User: What surface does this nanobody cover on its target, a type II toxin-antitoxin HicB family antitoxin from a Chloroflexota bacterium?

Target: MKRSLDDYLSLRYEFHVIPDPDGLPAYVVLFPDLPGCLTQVERLDEVIPMAEDVRRLWLETAYEQGLEIPLPGSQAAAQLAST

Starting nanobody: EVQLVESGGGLVQAGGSLGLSCSASGLTLGNRLTGWYRQAPGKQREFVARIDFFGTANYADTVKGRFTISRDNAKNTVYLQMNSLKPEDTAVYYCSSFDSSLDRYWGQGTLVTVSS

In silico complex, binder last:
């Protein structure tokens, strides 16, 4: 069965916040189950608003393009199984 | 092999304008976070501007209203238009992008000199 965009938008995707890999004063915000869904912010208080924005825009864009959208936990579970 | 190449640097007088380009090979910029950074002699490399997957731009406070980042997906190129340049903008400007594995890539840089 095919899920609607609203179904995907209601799912709870985990996200990770990691420091800039080159030591710049910034944070990378990424969604492990949504390939390429990442951004960078300079302040910690920007993390939550930006995470919400990039998740929504990623899902909307992938849905409009007809791309396969992974479910929450699917990429993390697959990564653990491959180890 | 991923390669980012900056171009467009040069000497310009204060109050002038300059456009920088960052062309990529081995990496598609249209679906990635790409940014401009700069480093003046004796200083730490600092954030200037970034453009994300969606085309949303963010700027350092020191350049807001003067600099504009943009992307041309057909040319796989990101641009930095710099207006109202000041001597304090003198630096080597670097392009940077992440791949899907969080590997960070840097270009070799392009020198911008703003004379008073």

Reply: It covers target strands bearing V28, L30 and L38 to Q40, an acidic loop around D20 and D22, and a helix carrying L57 and W58. Numbering runs sequentially along each chain, with no antibody scheme. No binder here has been made or tested, and all structures and binding effects are predictions. Each design is compared with the parent, the best sequence so far.

User: What does R50->H/L102->F/R104->Q do to the starting nanobody?

Reply: It is predicted to destabilize the complex. In the parent, binder R50 in CDR2 forms a salt bridge with target E42, while in CDR3, R104 pairs with target D20 and D22 and L102 rests against target L30. The design has no reliable pose, but removing positive charge opposite these acids is a plausible cost.

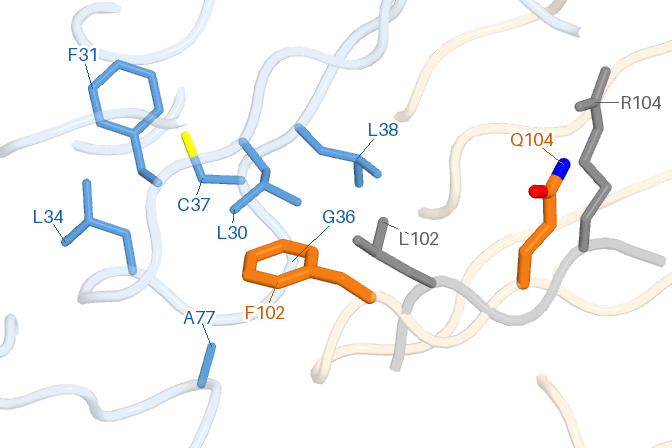
L102->F/R104->Q near target L30, F31 and L38, with old side chains gray, new ones orange and target residues blue. Each close-up shows one of several predicted models, with close polar atoms joined by dashes; the description keeps to bonds found in a majority of the models.

User: And R50->Y/F98->S?

Reply: Predicted affinity falls. Besides its salt bridge, binder R50 hydrogen-bonds to the backbone of target Q40, and F98 in CDR3 covers target P21, V28 and L38. The new placement is uncertain, though tyrosine lacks the charge and serine offers little nonpolar surface.

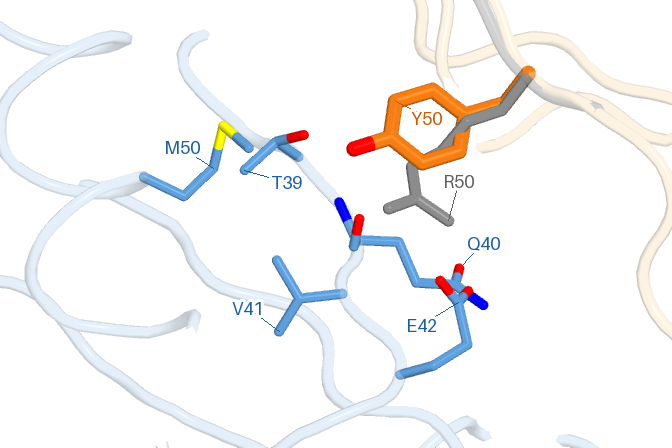
R50->Y laid onto the parent's pose, beside target T39, Q40 and E42.

User: What about two neutral polar residues, R50->S/L102->Q?

Reply: Computed binding goes down, and the model cannot settle on a pose. Serine presumably cannot replace the arginine's reach to target E42, and glutamine brings a polar amide to where leucine meets target L30.

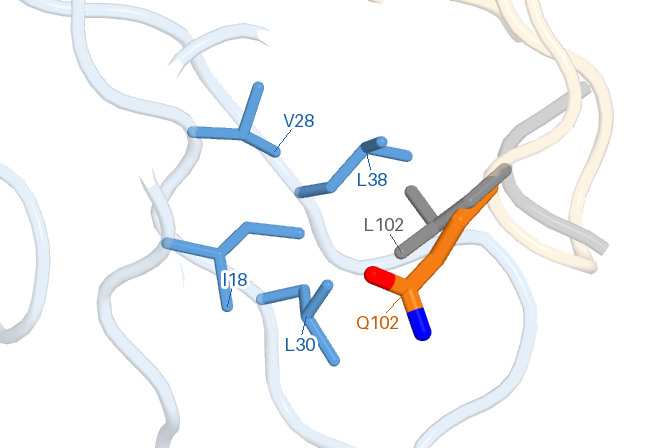
L102->Q with target I18, V28, L30 and L38.

User: How does R50->V/F54->L/R104->I fare?

Reply: It is far less likely to bind, by the model. Both binder arginines become nonpolar, and CDR2 loses the ring that lies against target L57 and W58. With no trustworthy pose, the lost salt bridges are only a suspected cause.

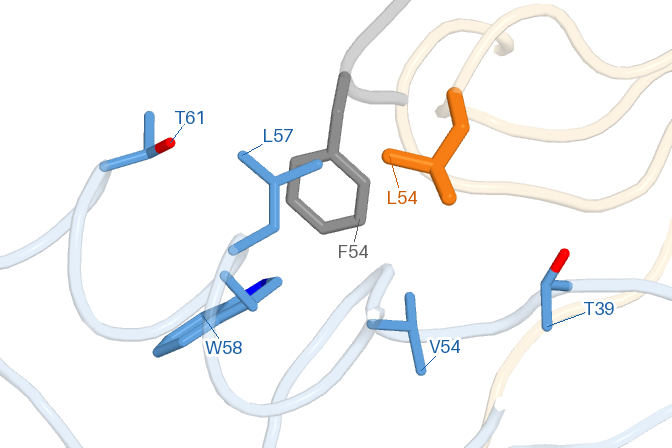
F54->L with target L57, W58 and T61.

User: Suppose the arginines stay and the mutations are L33->Q/F98->Q.

Reply: The pair is predicted to destabilize the complex. Binder L33 in CDR1 lies across target T39 and Q40, and F98 covers the patch around target V28. The new geometry is unresolved, but burying amides is costly unless they find hydrogen-bond partners.

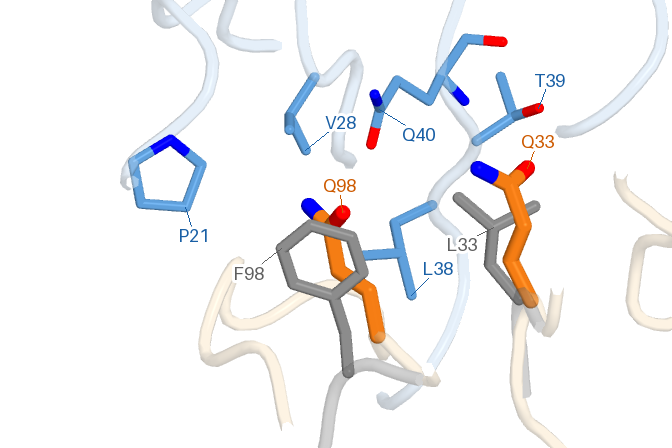
F98->Q/L33->Q laid onto the parent's pose, near target V28, L38, T39 and Q40.

User: What happens with F98->L/S100->Q/S101->E, all in CDR3?

Reply: Predicted affinity rises, and this design becomes the parent. Binder L98 keeps only target V28 from the phenylalanine's contacts. Where S100 has no lasting partner, Q100 reaches target L30 and hydrogen-bonds to the backbone of F31, L34 and G36. Binder L102 gains target I18, while E101, like the serine before it, makes no stable contact. An amide suits exposed loop backbone, so Q100 is a likely contributor, though its effect is not isolated.

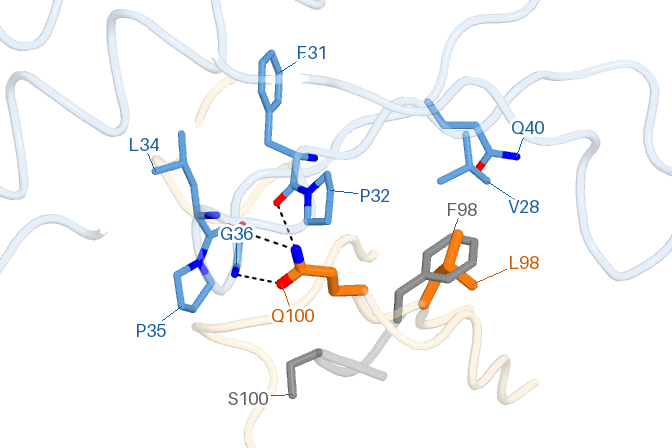
F98->L/S100->Q with target V28, F31, L34 and G36.

User: What about R50->Y/F54->Y/R104->K on this parent?

Reply: Computed binding drops sharply. Binder K104 keeps the salt bridges to target D20 and D22, but Y50 trades the E42 bridge and Q40 backbone bond for a hydrogen bond to T39. Binder Y54 leaves target L57 and reaches L67. The pose shifts, and framework W106 loses its bond to target D22, so keeping the charge at 104 does not rescue this combination.

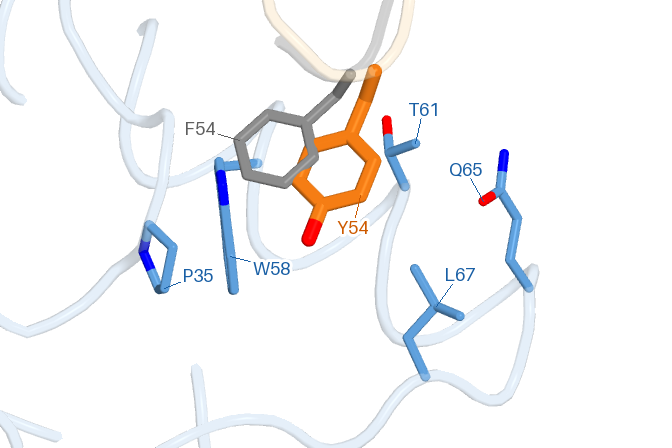
F54->Y near target W58, T61 and L67, with the old binder laid onto the new pose.

User: And F54->Y/L102->T?

Reply: It is predicted to destabilize the complex severely. The binder adopts a different pose, with Y54 leaving target W58 and T61 for T39, M50 and D53. It hydrogen-bonds to target D53 and the backbone of V54, while binder T102 loses the leucine's hold on target I18 and V28. New hydrogen bonds apparently do not offset the nonpolar contacts given up.

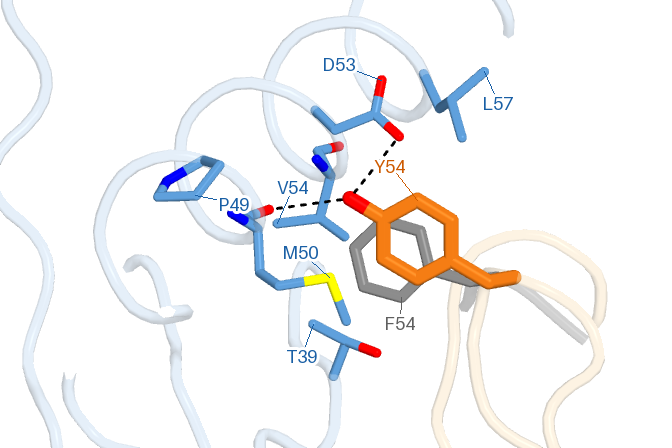
F54->Y near target M50, D53 and V54, with the old binder laid onto the new pose.

User: How about L33->I/L102->F, which stays hydrophobic?

Reply: Predicted affinity falls steeply. Binder I33 keeps target L38 and T39 but loses Q40, while F102 retains I18 and V28 and adds L30. These modest contact changes do not explain so large a drop.

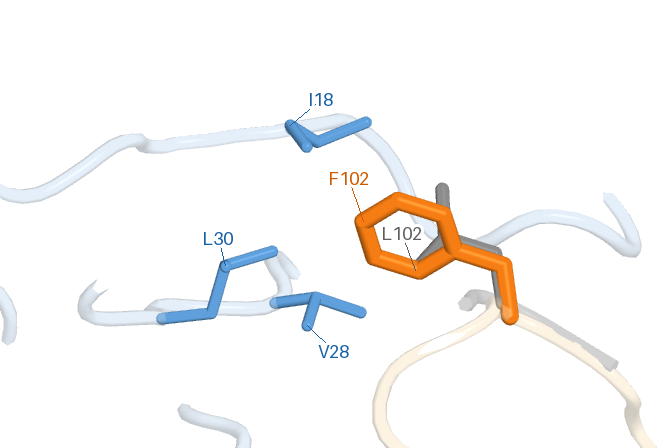
L102->F with target I18, V28 and L30.

User: What does L33->E/F53->I give?

Reply: This design is less likely to bind, by the model. Binder E33 hydrogen-bonds to target Q40 but gives up the leucine's packing along L38 to Q40, a probable cost. In CDR2, I53 only grazes the loop at target G36, much as F53 does. Binder Q44 and L98 gain target P25 and L38, respectively, without making up the difference.

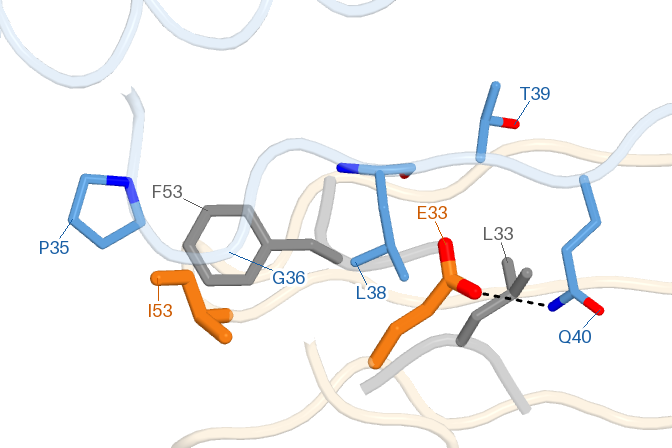
L33->E/F53->I with target P35, G36 and L38 to Q40.

User: And F54->I/L102->I/R104->L?

Reply: Computed binding goes down. Binder L104 cannot form the salt bridges to target D20 and D22, I54 keeps only L57 on the target helix, and I102 exchanges target V28 for L30. The pose also shifts, breaking the bond from binder R50 to the target Q40 backbone. The missing charge is a reasonable suspect.

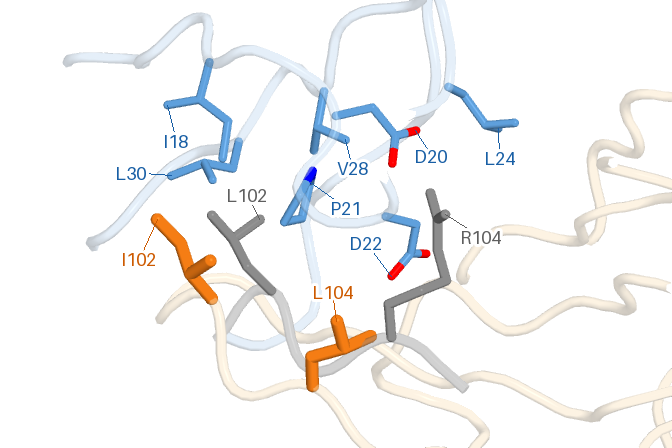
L102->I/R104->L with target I18, D20, D22 and L30.

User: What is the outcome of F54->H/L98->E/D99->P?

Reply: The design is much less likely to bind, by the model, and has no dependable pose. Binder 54 becomes more polar where it faces the target helix, and 98 becomes charged opposite target V28. Proline may also constrain CDR3, although the D99 it replaces only brushes target L38.

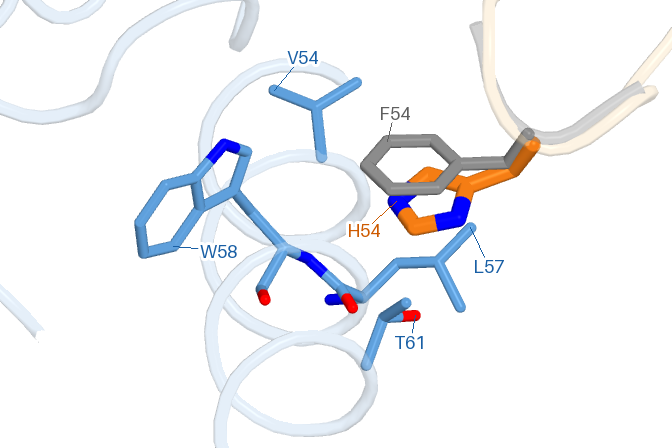
F54->H laid onto the parent's pose, beside target L57, W58 and T61.

User: What about N58->V/L98->I/R104->Y?

Reply: Predicted affinity falls a long way. Binder Y104 has a hydrogen bond to target D22 in place of the arginine's salt bridges, and I98 meets target L38 instead of V28. In CDR2, N58 only skims target M50, whereas V58 lies against L24 and Q40. The pose slides and framework F47 loses target E42, perhaps because the charged anchor at 104 is gone.

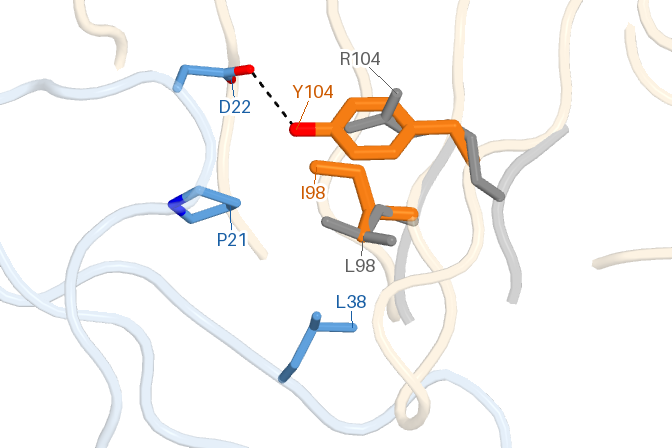
R104->Y/L98->I near target P21, D22 and L38, with the old binder laid onto the new pose.

User: How does F54->W/N58->D/L102->F compare?

Reply: It is predicted to destabilize the complex. Binder W54 keeps target W58 and T61 but loses L57, and D58 has no lasting partner. F102 meets target I18 and V28 just as leucine does, and binder Q100 gains target L38. The larger rings add no partners of their own, but the cause of the decline is unclear.

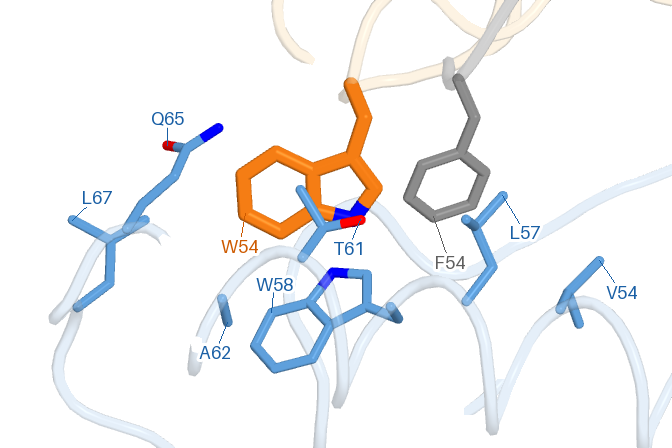
F54->W with target L57, W58 and T61.

User: And F54->I/T56->Y/L102->I?

Reply: Computed binding is about the same, so the parent stays. Binder I54 holds target L57 and T61 while its neighbor F53 picks up W58, and Y56 loses the threonine's faint contact with L57. I102 adds target P21 and L30 to I18 and V28. Since the earlier design with both isoleucines also lacks R104, the contrast suggests that the arginine matters, although position 56 differs too.

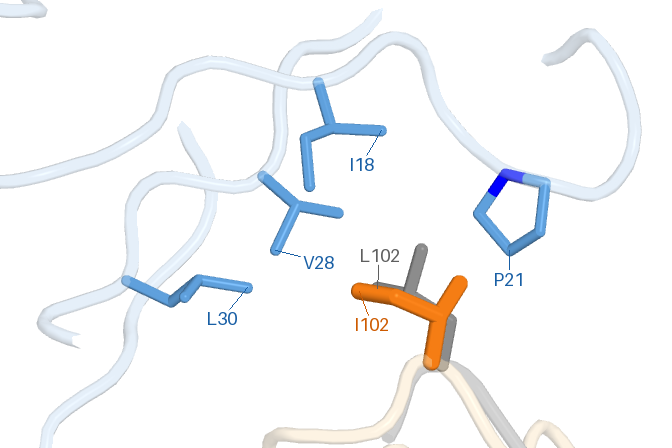
L102->I with target I18, P21, V28 and L30.

User: What does D52->T/F54->V do in CDR2?

Reply: The pair is predicted to stabilize the complex, making this the new parent. Binder V54 holds target L57 and T61, and F53 takes over W58. T52 lightly touches target L38 and T39, where D52 skims only L38, and binder E101 gains target A81. Removing a charge beside the strand may help, as may a compact side chain at the helix, but the two cannot be separated.

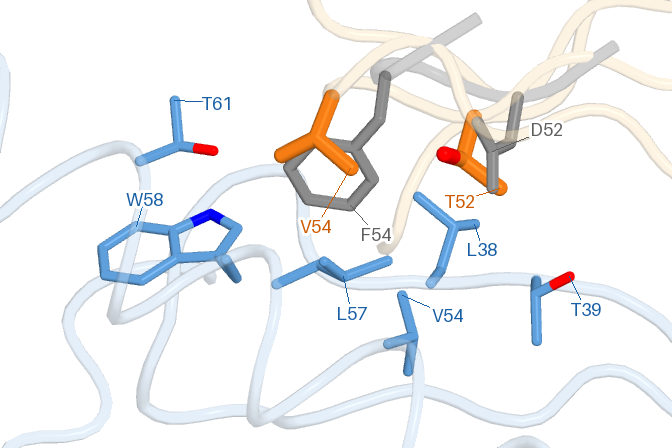
F54->V/D52->T with target L38, T39, L57, W58 and T61.

User: What about T52->H/F53->S?

Reply: Predicted affinity rises, and both mutations carry forward. Binder H52 sits against target T39 and hydrogen-bonds to it, where threonine only brushes it. S53 exchanges the ring's contacts with target G36 and W58 for a hydrogen bond to the G36 backbone. Binder Q44 gains target P25 and L98 gains L38, while E101 loses A81. Polar groups with partners in reach seem to suit this edge of the site.

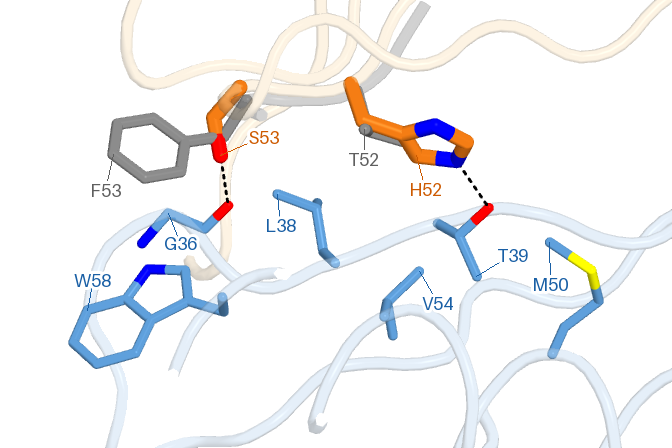
T52->H/F53->S with target G36, T39 and W58.

User: And T34->N/N58->S/D99->S?

Reply: Predicted affinity is essentially unchanged, and the parent is retained. Binder 34 in CDR1 has no stable contact either way, S58 drops faint contacts with target T39 and M50, and S99 grazes target L38 as D99 does. Binder Q44 loses target P25. The result fits positions at the margin of the interface.

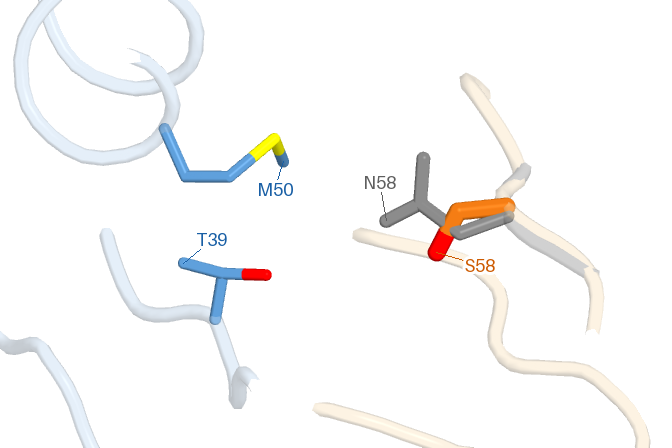
N58->S with target T39 and M50.

User: Which design is best overall?

Reply: The one carrying D52->H/F53->S/F54->V/F98->L/S100->Q/S101->E relative to the start. Its computed binding is far better, and its interface is predicted with confidence.

Final nanobody: EVQLVESGGGLVQAGGSLGLSCSASGLTLGNRLTGWYRQAPGKQREFVARIHSVGTANYADTVKGRFTISRDNAKNTVYLQMNSLKPEDTAVYYCSSLDQELDRYWGQGTLVTVSS

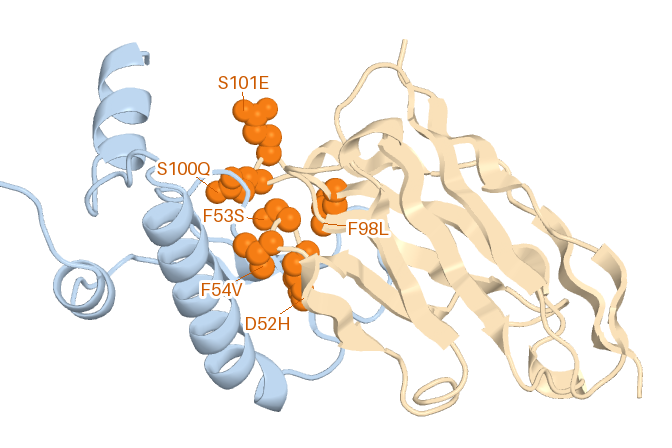
The whole final complex, with the target pale blue, the binder pale orange and side chains that differ from the start as orange spheres.

User: So what does this target want from a binder?

Reply: The predictions favor arginine at binder 50, facing target Q40 and E42, and at 104, facing target D20 and D22. Every design replacing either has lower computed binding, though always alongside other mutations.

They favor aliphatic side chains on the nonpolar patches: binder L33 along target L38 to Q40, L98 against V28 and L38, L102 against I18 and V28, and V54 against the helix at L57, W58 and T61. Isoleucine at 54 and 102 appears tolerable in one combination.

Hydrogen bonds complete the site, from binder H52 to target T39 and from S53 and Q100 to the target G36 backbone. The framework contributes too, with Y37 at target L24, F47 at E42 and W106 at D22 and L24.

With the caution that no mutation appears alone, the predictions argue against losing either arginine, putting polar or charged residues at 33, 98 or 102, and using tyrosine, histidine or tryptophan at 54 or phenylalanine at 102.